# Recognition of the sulfurtransferase TusA by an antibody Fv

The target was the sulfurtransferase TusA from Pseudomonadota: MYCPEPVMLLHNKIRDIAEGDLLRVIATDPSTERDIPKFCLYLGHELLETGQDGDRYVYLIKKKAET

The starting binder was an antibody Fv with a heavy and a light chain: VH: EVQLVESGGGLVQPGGSLRLSCAASGFTLSSYGVHWVRQAPGKGLEWVASIALFLNWISYADSVKGRFTISADTSKNTAYLQMNSLRAEDTAVYYCARENDYSDIINFDYWGQGTLVTVSS VL: DIQMTQSPSSLSASVGDRVTITCRASQSIYNKLAWYQQKPGKAPKLLIYSATSLESGVPSRFSGSRSGTDFTLTISSLQPEDFATYYCQQLSFDYGFSVTFGQGTKVEIK

This is the structural model for those sequences.
């Protein structure tokens, strides 16, 4: 098992939403600052927002349209 | 220091098989994307395959889909490229490269020395 | 698929010359382009990432720029060690993840 829990959960959540839907992610793990943008790059999803609210890392992702 | 060392290249007949290894040191293979890039003699660079264990993601170039398989053994900190149904067009130096640690782009910051694969009768 | 057109395929220049190499993408790729240098018999070396950002340890005479889908690598004053082949690299998302390199530009001594 080599996939971190936040990314594993993200794979599951992305599967459960429709193409073009938005997914807001709030994480406490600083590794997500690299891993979530990389996830979006590899899978072709749009990373619309990134930010930090105190000790929380926040992301807004738009699921790509499948081709 | 970060190092990647390719091995397993050699001469093979068309239709044959060969397994390349990419031994990594100075970083944990499960934490970085690792990529195979090849270069035919006198030609340019061609991306072949990628594995990113931390993203549970594998990807192949169209030219090798169905024939090549990328994998990794984390206990040996080594990535592999299993090459089947080899063709003359697969003749190249095969590099493995580590993906950079930047969040907004995928580039290759460390490369191995390459291993030569020759597919010839 | 996003296609890259790298030009010129080769050029001859003298030490001290300003050298410009261009990659053109067929679609917008924003700043997701890198430049590599490769010397004969050696692996490529990353020079520029994210179109304009200089990799650590790379001399400041190298710079990258972007204008729309046109990306430029510039060597402000060519040095003897800069005679090499240069490649651009981009990502494609059209049919899943893939990586595309330009065809290369060989910089030769005049």
């Amino acid at each position: 098992m080599y996939c971190p829990e936040p990314v594993m959960l993200l794979h599951n959540k992305i599967r459960d939403i429709a193409e073009g839907d938005l997914l807001r992610v709030i994480a406490t793990d600083p590794s997500t600052e690299r891993d979530i943008p990389k996830f979006c790059l590899y899978l072709g999803h749009e990373l619309l927002e990134t930010g930090q609210d105190g000790d929380r890392y926040v992301y807004l992702i738009k699921k790509k349209a499948e081709t | 220091e970060v190092q990647l060392v390719e091995s397993g290249g050699g001469l093979v007949q068309p239709g044959g098989s060969l397994r390349l290894s990419c031994a990594a040191s100075g970083f944990t293979l499960s934490s970085y994307g690792v990529h195979w890039v090849r270069q035919a003699p006198g030609k340019g660079l061609e991306w072949v395959a990628s594995i990113a264990l931390f993203l549970n993601w594998i990807s192949y170039a169209d030219s090798v889909k169905g024939r090549f398989t990328i994998s990794a053994d984390t206990s040996k900190n080594t990535a592999y490229l299993q090459m089947n149904s080899l063709r003359a067009e697969d003749t190249a130096v095969y590099y493995c490269a580590r993906e950079n640690d930047y969040s907004d782009i995928i580039n290759f910051d460390y490369w191995g020395q390459g291993t030569l694969v020759t597919v010839s009768s | 698929d996003i296609q890259m057109t790298q030009s010129p395929s080769s050029l001859s220049a003298s030490v001290g010359d300003r050298v410009t190499i261009t990659c053109r993408a067929s679609q917008s790729i924003y700043n997701k382009l890198a430049w590599y240098q490769q010397k004969p018999g050696k692996a490529p070396k990353l020079l520029i990432y994210s179109a304009t950002s200089l990799e650590s340890g790379v001399p400041s005479r190298f710079s990258g720029s972007r204008s729309g889908t046109d990306f430029t690598l510039t060597i402000s004053s060519l040095q003897p060690e800069d005679f090499a082949t240069y490649y651009c690299q981009q990502l494609s998302f059209d049919y899943g993840f893939s990586v595309t390199f330009g065809q290369g530009t060989k910089v030769e001594i005049k």

Residues are numbered sequentially along each chain rather than by an antibody convention, and binder residues are labelled heavy or light. All structures and binding effects described here were inferred by computation, and none was measured.

The site centred on a helical stretch of the target that presented the basic Arg34 and Lys38 alongside the largely nonpolar Pro37, Phe39, Leu41, Tyr42 and Leu43. Target Tyr2, Cys3 and His11 extended this surface. In the starting model, CDR-H3 met the basic residues with acidic side chains and backbone hydrogen bonds, CDR-H2 reached from target Tyr2 to Leu43, and the light chain covered target Leu41, Tyr42 and Gly44. Each variant was built on the current lead, initially the starting Fv, and compared with it.

## Heavy Asn56Gln and Glu99Gln

As a result of heavy Asn56Gln and Glu99Gln, much predicted affinity was lost, and the pair was discarded. Heavy Asn56 in CDR-H2 had rested against target Cys3. Heavy Glu99 in CDR-H3 had formed a salt bridge with target Lys38 while touching and hydrogen bonding to Tyr42. The variant could not be placed reliably on the target. Glutamine cannot form a salt bridge, which made the lost charge a plausible cause, but neither mutation was tested alone.

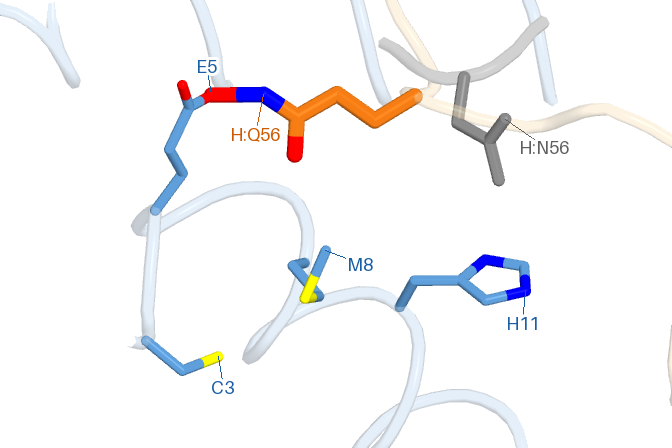
Heavy Asn56Gln, with the old side chain in gray, the new one in orange, and target Cys3, Glu5, Met8 and His11 in blue. Each close-up shows one of several predicted models, with close polar atoms joined by dashes; the text counts only contacts that most of the models share.

## Heavy Glu99Ser

Heavy Glu99Ser, when placed in the current lead, seemed unfavorable to modelled binding and was not kept. The resulting complex was too uncertain to read for contacts. Serine is short and neutral, so the penalty probably came from removing the carboxylate that had paired with target Lys38.

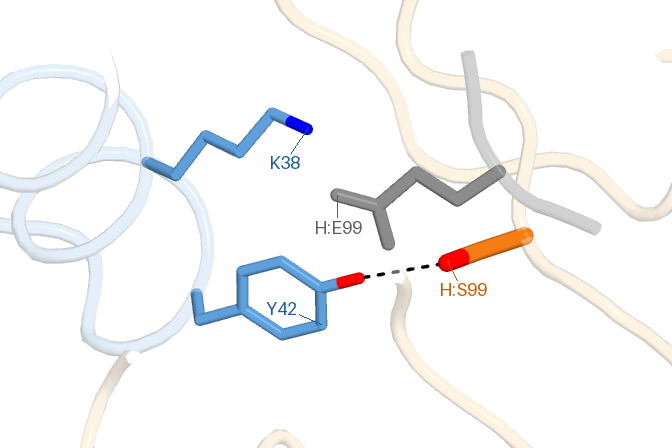
Heavy Glu99Ser beside target Lys38 and Tyr42.

## Heavy Phe54Ile and Ile106Val

Set against the current lead, the variant with heavy Phe54Ile and Ile106Val was predicted to bind more weakly and was dropped. Heavy Phe54 in CDR-H2 had lain against target Arg34, and heavy Ile106 in CDR-H3 against target Leu41 and Tyr42. No dependable binding geometry emerged afterward. Both mutations reduced nonpolar surface, and the first removed an aromatic ring, often a good partner for arginine, so either could have been responsible.

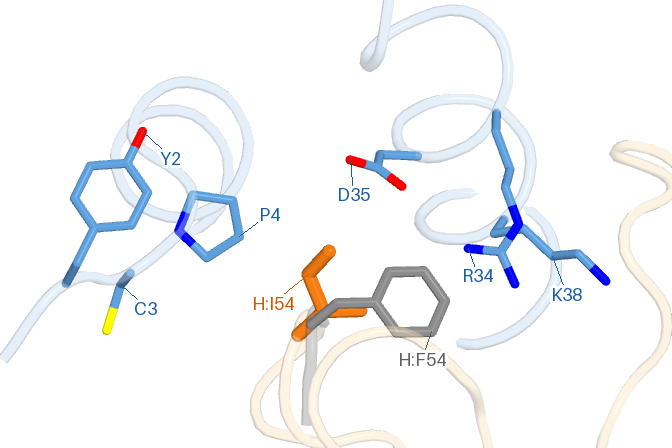
Heavy Phe54Ile among target Tyr2, Cys3, Pro4, Arg34, Asp35 and Lys38.

## Light Lys32Arg

Our calculations indicated that light Lys32Arg was neutral toward complex formation, and lysine stayed. This CDR-L1 residue had leaned on target Leu41, whereas arginine, equally positive, only grazed it. Elsewhere, heavy Glu99 gained a salt bridge to target Arg34, and heavy Thr74 in the framework let go of target Tyr2. These shifts may have offset one another.

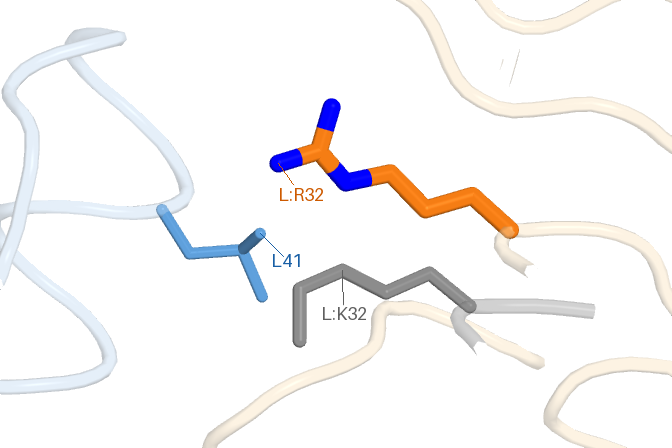
Light Lys32Arg near target Leu41.

## Heavy Trp57Phe and Ser103Ala

With heavy Trp57Phe and Ser103Ala, predicted affinity was gained, and both entered the current lead. In CDR-H2, phenylalanine covered target Tyr42 and Leu43 as tryptophan had. In CDR-H3, alanine kept serine's contact with target Pro37 but not with Arg34.

New contacts appeared between heavy Leu55 and target Val7, light Leu91 and target Leu41, and light Phe93 and target Tyr42. The smaller side chains may have let the surfaces settle together, although neither could be credited individually.

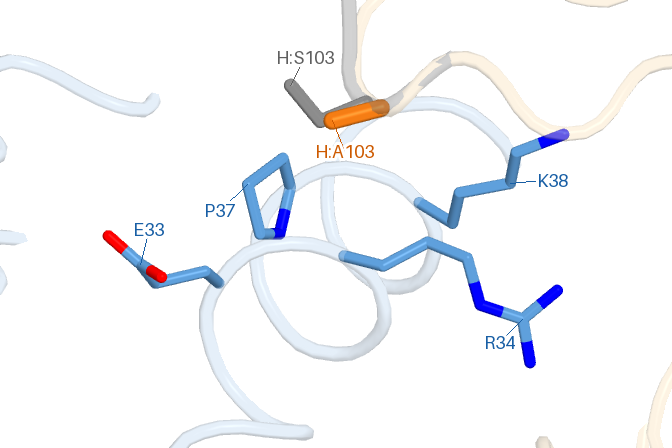
Heavy Ser103Ala with target Glu33, Arg34, Pro37 and Lys38.

## Heavy Ala103Asn and light Phe97Ile

Introduced together, heavy Ala103Asn and light Phe97Ile appeared to impair computed binding and were not retained. Heavy Ala103 had touched target Pro37, and light Phe97 in CDR-L3 had touched target Tyr42. Where their replacements sat remained unresolved. A larger polar group beside the proline or the loss of an aromatic partner for the tyrosine could each have contributed.

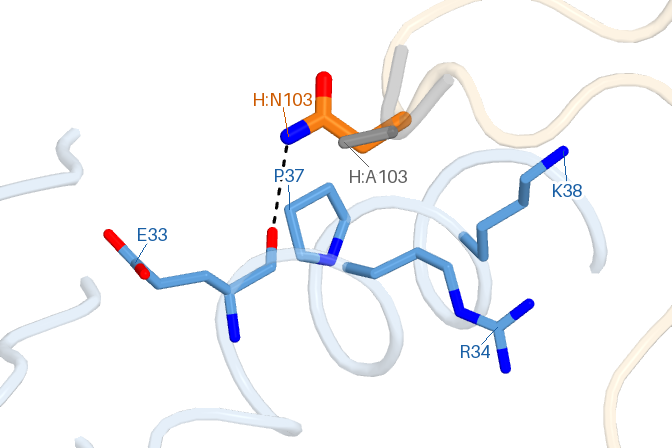
Heavy Ala103Asn with target Glu33, Arg34, Pro37 and Lys38.

## Light Leu91Ile

The light Leu91Ile variant and the current lead were predicted to bind about equally, so leucine remained. Moving the side-chain branch at this CDR-L3 position ended its steady contact with target Leu41, and heavy Leu55 parted from target Val7. In possible compensation, light Lys32 met target Leu41 and heavy Asn56 reached target Met8.

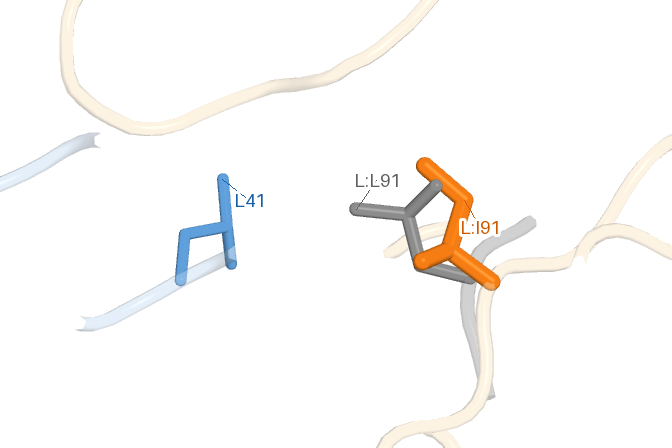
Light Leu91Ile near target Leu41.

## Heavy Tyr102Asn

By calculation, heavy Tyr102Asn neither favored nor disfavored the complex, and it was not adopted. Both residues hydrogen bonded to target Lys38 through the CDR-H3 backbone, which likely explained why the ring was dispensable. Light Phe93 lost contact with target Tyr42 at no evident cost.

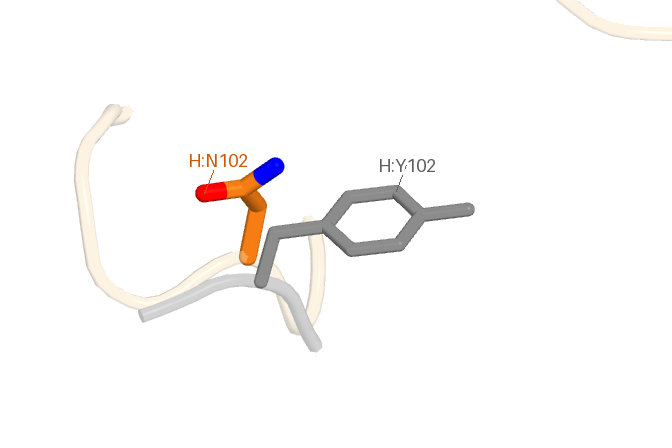
Heavy Tyr102Asn, with no target residue close enough to be drawn.

## Heavy Leu55Ser

As a result of heavy Leu55Ser, predicted affinity fell, and leucine was kept. From CDR-H2 it had nestled among target Val7, Asp35, Lys38, Phe39 and Tyr42, with a backbone hydrogen bond to His11. The serine variant yielded no trustworthy arrangement. A small hydroxyl side chain presumably could not fill this largely nonpolar recess.

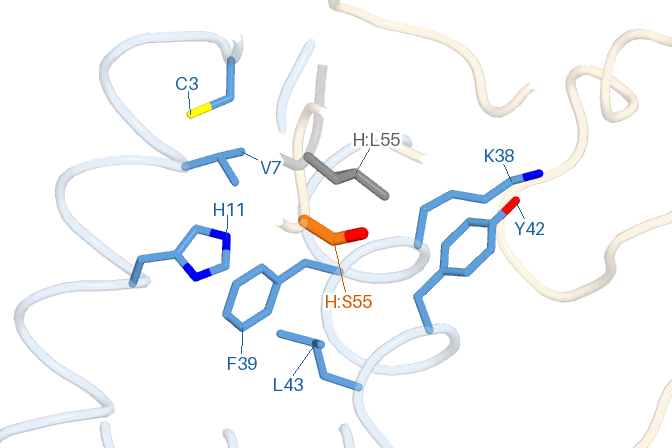
Heavy Leu55Ser among target Cys3, Val7, His11, Lys38, Phe39, Tyr42 and Leu43.

## Light Phe93His

Light Phe93His, when placed in the current lead, seemed favorable to modelled binding and was carried forward. The CDR-L3 phenylalanine had lain over target Leu41, Tyr42 and Gly44. Histidine still touched Gly44 and now hydrogen bonded to the target backbone at Leu41 and Tyr42. Helix ends often expose unpaired carbonyls, which may have made a ring with a hydrogen-bond donor the better match.

Heavy Glu99 also gained a salt bridge to target Arg34, and light Asp94 a backbone hydrogen bond to target Thr67.

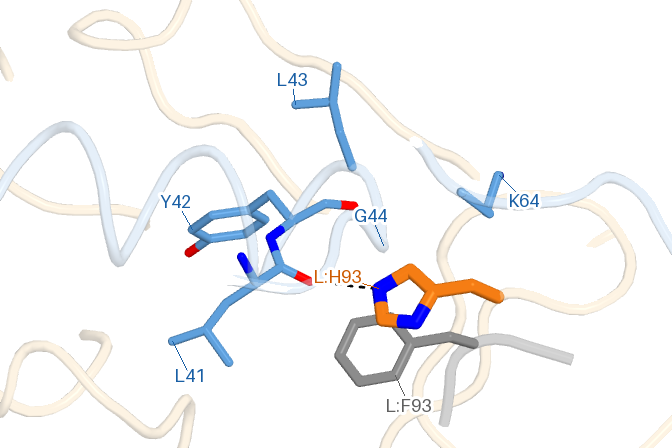
Light Phe93His with target Leu41, Tyr42, Leu43, Gly44 and Lys64.

## Heavy Glu99Asp

Compared with the current lead, the heavy Glu99Asp variant was predicted to bind far more tightly, and it became the new lead. Aspartate preserved the salt bridge to target Lys38 and both the hydrogen bond and packing with Tyr42. It gave up glutamate's salt bridge to target Arg34 and its packing against Lys38, while heavy Ala52 lost touch with target Tyr42.

The contacts alone did not explain so large a gain. Being a methylene shorter, aspartate may have positioned its charge with less strain or less loss of flexibility.

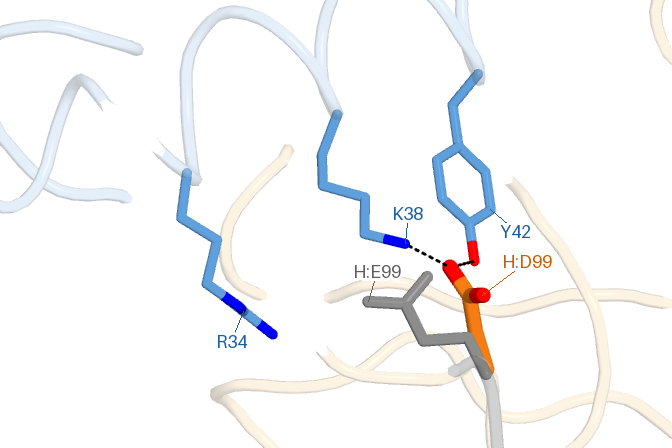
Heavy Glu99Asp with target Arg34, Lys38 and Tyr42.

## Heavy Asp104Ser

Our calculations indicated that heavy Asp104Ser had little effect on complex formation, and the current lead stood. Either residue merely brushed target Leu41. Unlike heavy Asp99, this CDR-H3 acid had no salt bridge with the target to lose.

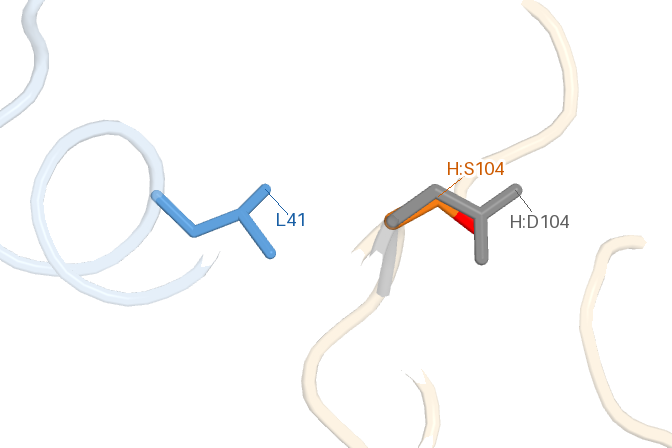
Heavy Asp104Ser near target Leu41.

## Heavy Asp99Ser

With heavy Asp99Ser, predicted affinity was lost, so aspartate stayed. Serine still hydrogen bonded to target Tyr42, but the packing against that ring and the salt bridge to target Lys38 disappeared. Heavy His35 also lost its hydrogen bond to target Tyr42, although heavy Ala52 regained contact there. Together with heavy Glu99Ser, this suggested that a hydrogen bond could not substitute for the charge.

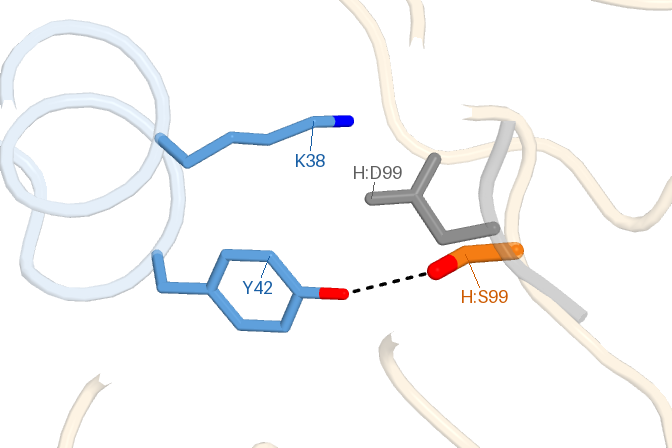
Heavy Asp99Ser beside target Lys38 and Tyr42.

## Heavy Ser31Met and Ile105Val

Heavy Ser31Met and Ile105Val together seemed inconsequential for computed binding and were left out. Heavy position 31 in CDR-H1 kept its hydrogen bond to target Arg34, as did heavy position 105 in CDR-H3 to target Lys38. Both bonds used the binder's backbone, probably leaving some freedom in the side chains.

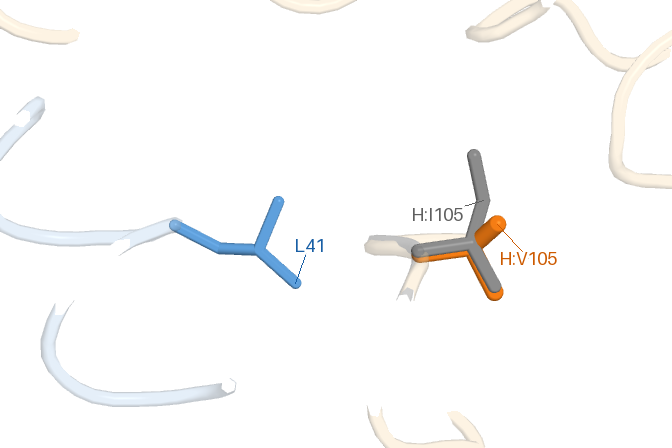
Heavy Ile105Val near target Leu41.

## Heavy Asp99Glu and Ile105Asp

Against the current lead, the variant with heavy Asp99Glu and Ile105Asp was predicted to bind more weakly and was rejected. Glutamate still engaged target Lys38 and Tyr42, but heavy Asp105 lacked isoleucine's backbone hydrogen bond and only skimmed target Lys38 and Leu41. Heavy Tyr102 lost its own backbone bond to that lysine, and heavy Phe54 and Ala103 drew away from target Asp35 and Pro37, respectively. Heavy Ala52 gained contact with target Tyr42, and light Lys32 with target Leu41.

Reversing the earlier improvement could have sufficed, although an extra acid may also have disturbed the loop around target Lys38.

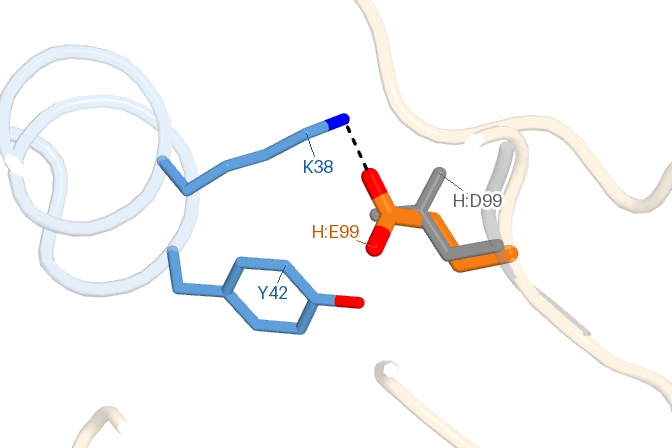
Heavy Asp99Glu beside target Lys38 and Tyr42.

## Heavy Ile106Phe

In the calculations, heavy Ile106Phe was neutral toward complex formation, and isoleucine was retained. Both side chains rested on target Leu41 and Tyr42. This nonpolar patch apparently had room for a ring without rewarding the added bulk.

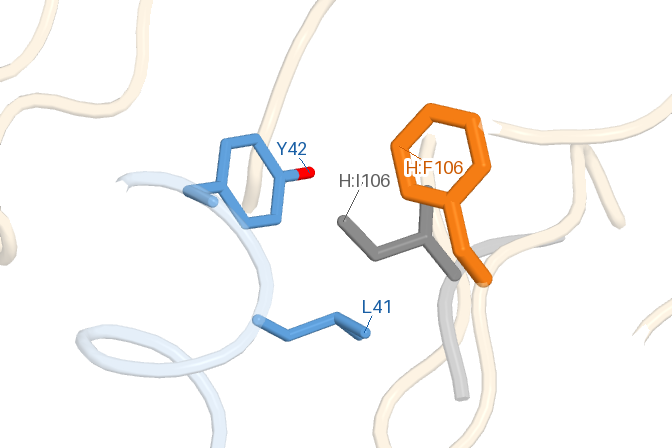
Heavy Ile106Phe with target Leu41 and Tyr42.

## Heavy Ile105Leu

As a result of heavy Ile105Leu, predicted affinity was neither gained nor lost, and the current lead was unchanged. The backbone hydrogen bond to target Lys38 persisted, suggesting that side-chain branching mattered little here.

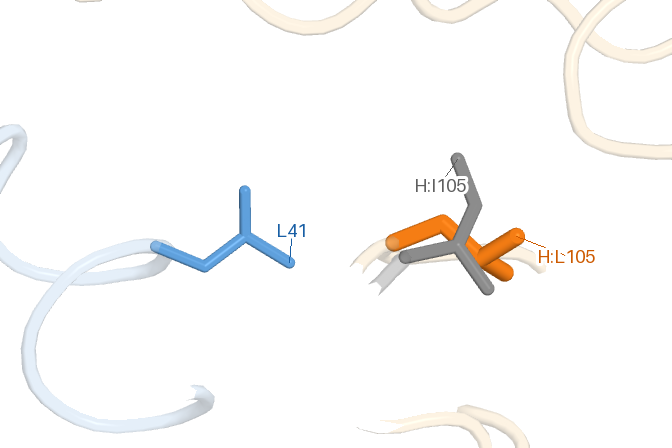
Heavy Ile105Leu near target Leu41.

## Heavy Ile105Val

Heavy Ile105Val, placed alone in the current lead, seemed to make little difference to modelled binding and was not taken up. Valine maintained the backbone hydrogen bond to target Lys38, although heavy Asp99 no longer pressed against target Tyr42. The result agreed with the earlier variant that also carried heavy Ser31Met.

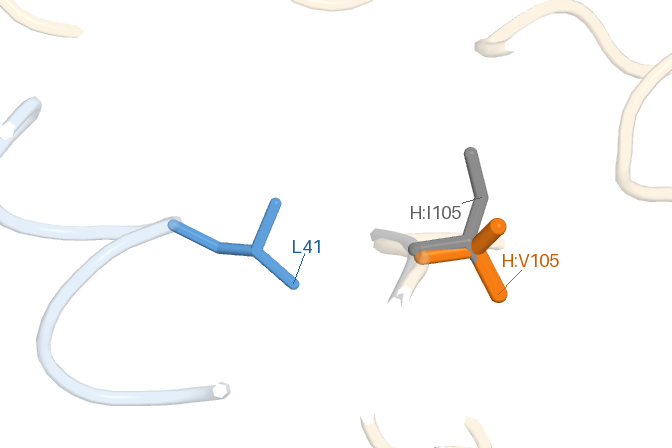
Heavy Ile105Val beside target Leu41.

## The final design

The best design overall carried heavy Trp57Phe, Glu99Asp and Ser103Ala with light Phe93His, and was predicted to bind far better than the starting Fv. Its interface was modelled with confidence.

Its sequence was: VH: EVQLVESGGGLVQPGGSLRLSCAASGFTLSSYGVHWVRQAPGKGLEWVASIALFLNFISYADSVKGRFTISADTSKNTAYLQMNSLRAEDTAVYYCARDNDYADIINFDYWGQGTLVTVSS VL: DIQMTQSPSSLSASVGDRVTITCRASQSIYNKLAWYQQKPGKAPKLLIYSATSLESGVPSRFSGSRSGTDFTLTISSLQPEDFATYYCQQLSHDYGFSVTFGQGTKVEIK

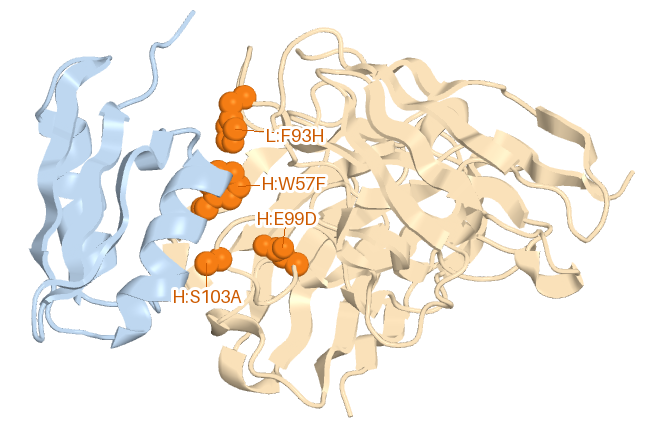
The final complex, with the target in pale blue, the binder in pale orange, and side chains that differ from the start as orange spheres.

## What TusA wanted from a binder

The predictions most clearly favored a short acid at heavy position 99, facing target Lys38 and Tyr42. Aspartate was much better than glutamate, and serine lost to each. The backbone of heavy residues 100, 102 and 105 also held target Lys38, while heavy Asp101, never varied, paired with target Arg34.

Around target Tyr42, the models favored a nonpolar enclosure: leucine at heavy 55, phenylalanine at heavy 57 and light 97, and isoleucine or phenylalanine at heavy 106. Heavy Phe54 covered target Arg34, and a small alanine at heavy 103 suited target Pro37. The evidence for heavy 54, 57 and 103 and light 97 came only from paired mutations. At the end of the target helix, histidine at light 93 was preferred to phenylalanine, probably because it could hydrogen bond to the backbone.

The predictions argued against removing the charge at heavy 99 or placing a small polar residue at heavy 55. Less certainly, they disfavored replacing the rings at heavy 54 and light 97, or introducing asparagine at heavy 103 or aspartate at heavy 105. The mutations tried at peripheral positions, or where only the backbone bonded to the target, brought no predicted gain.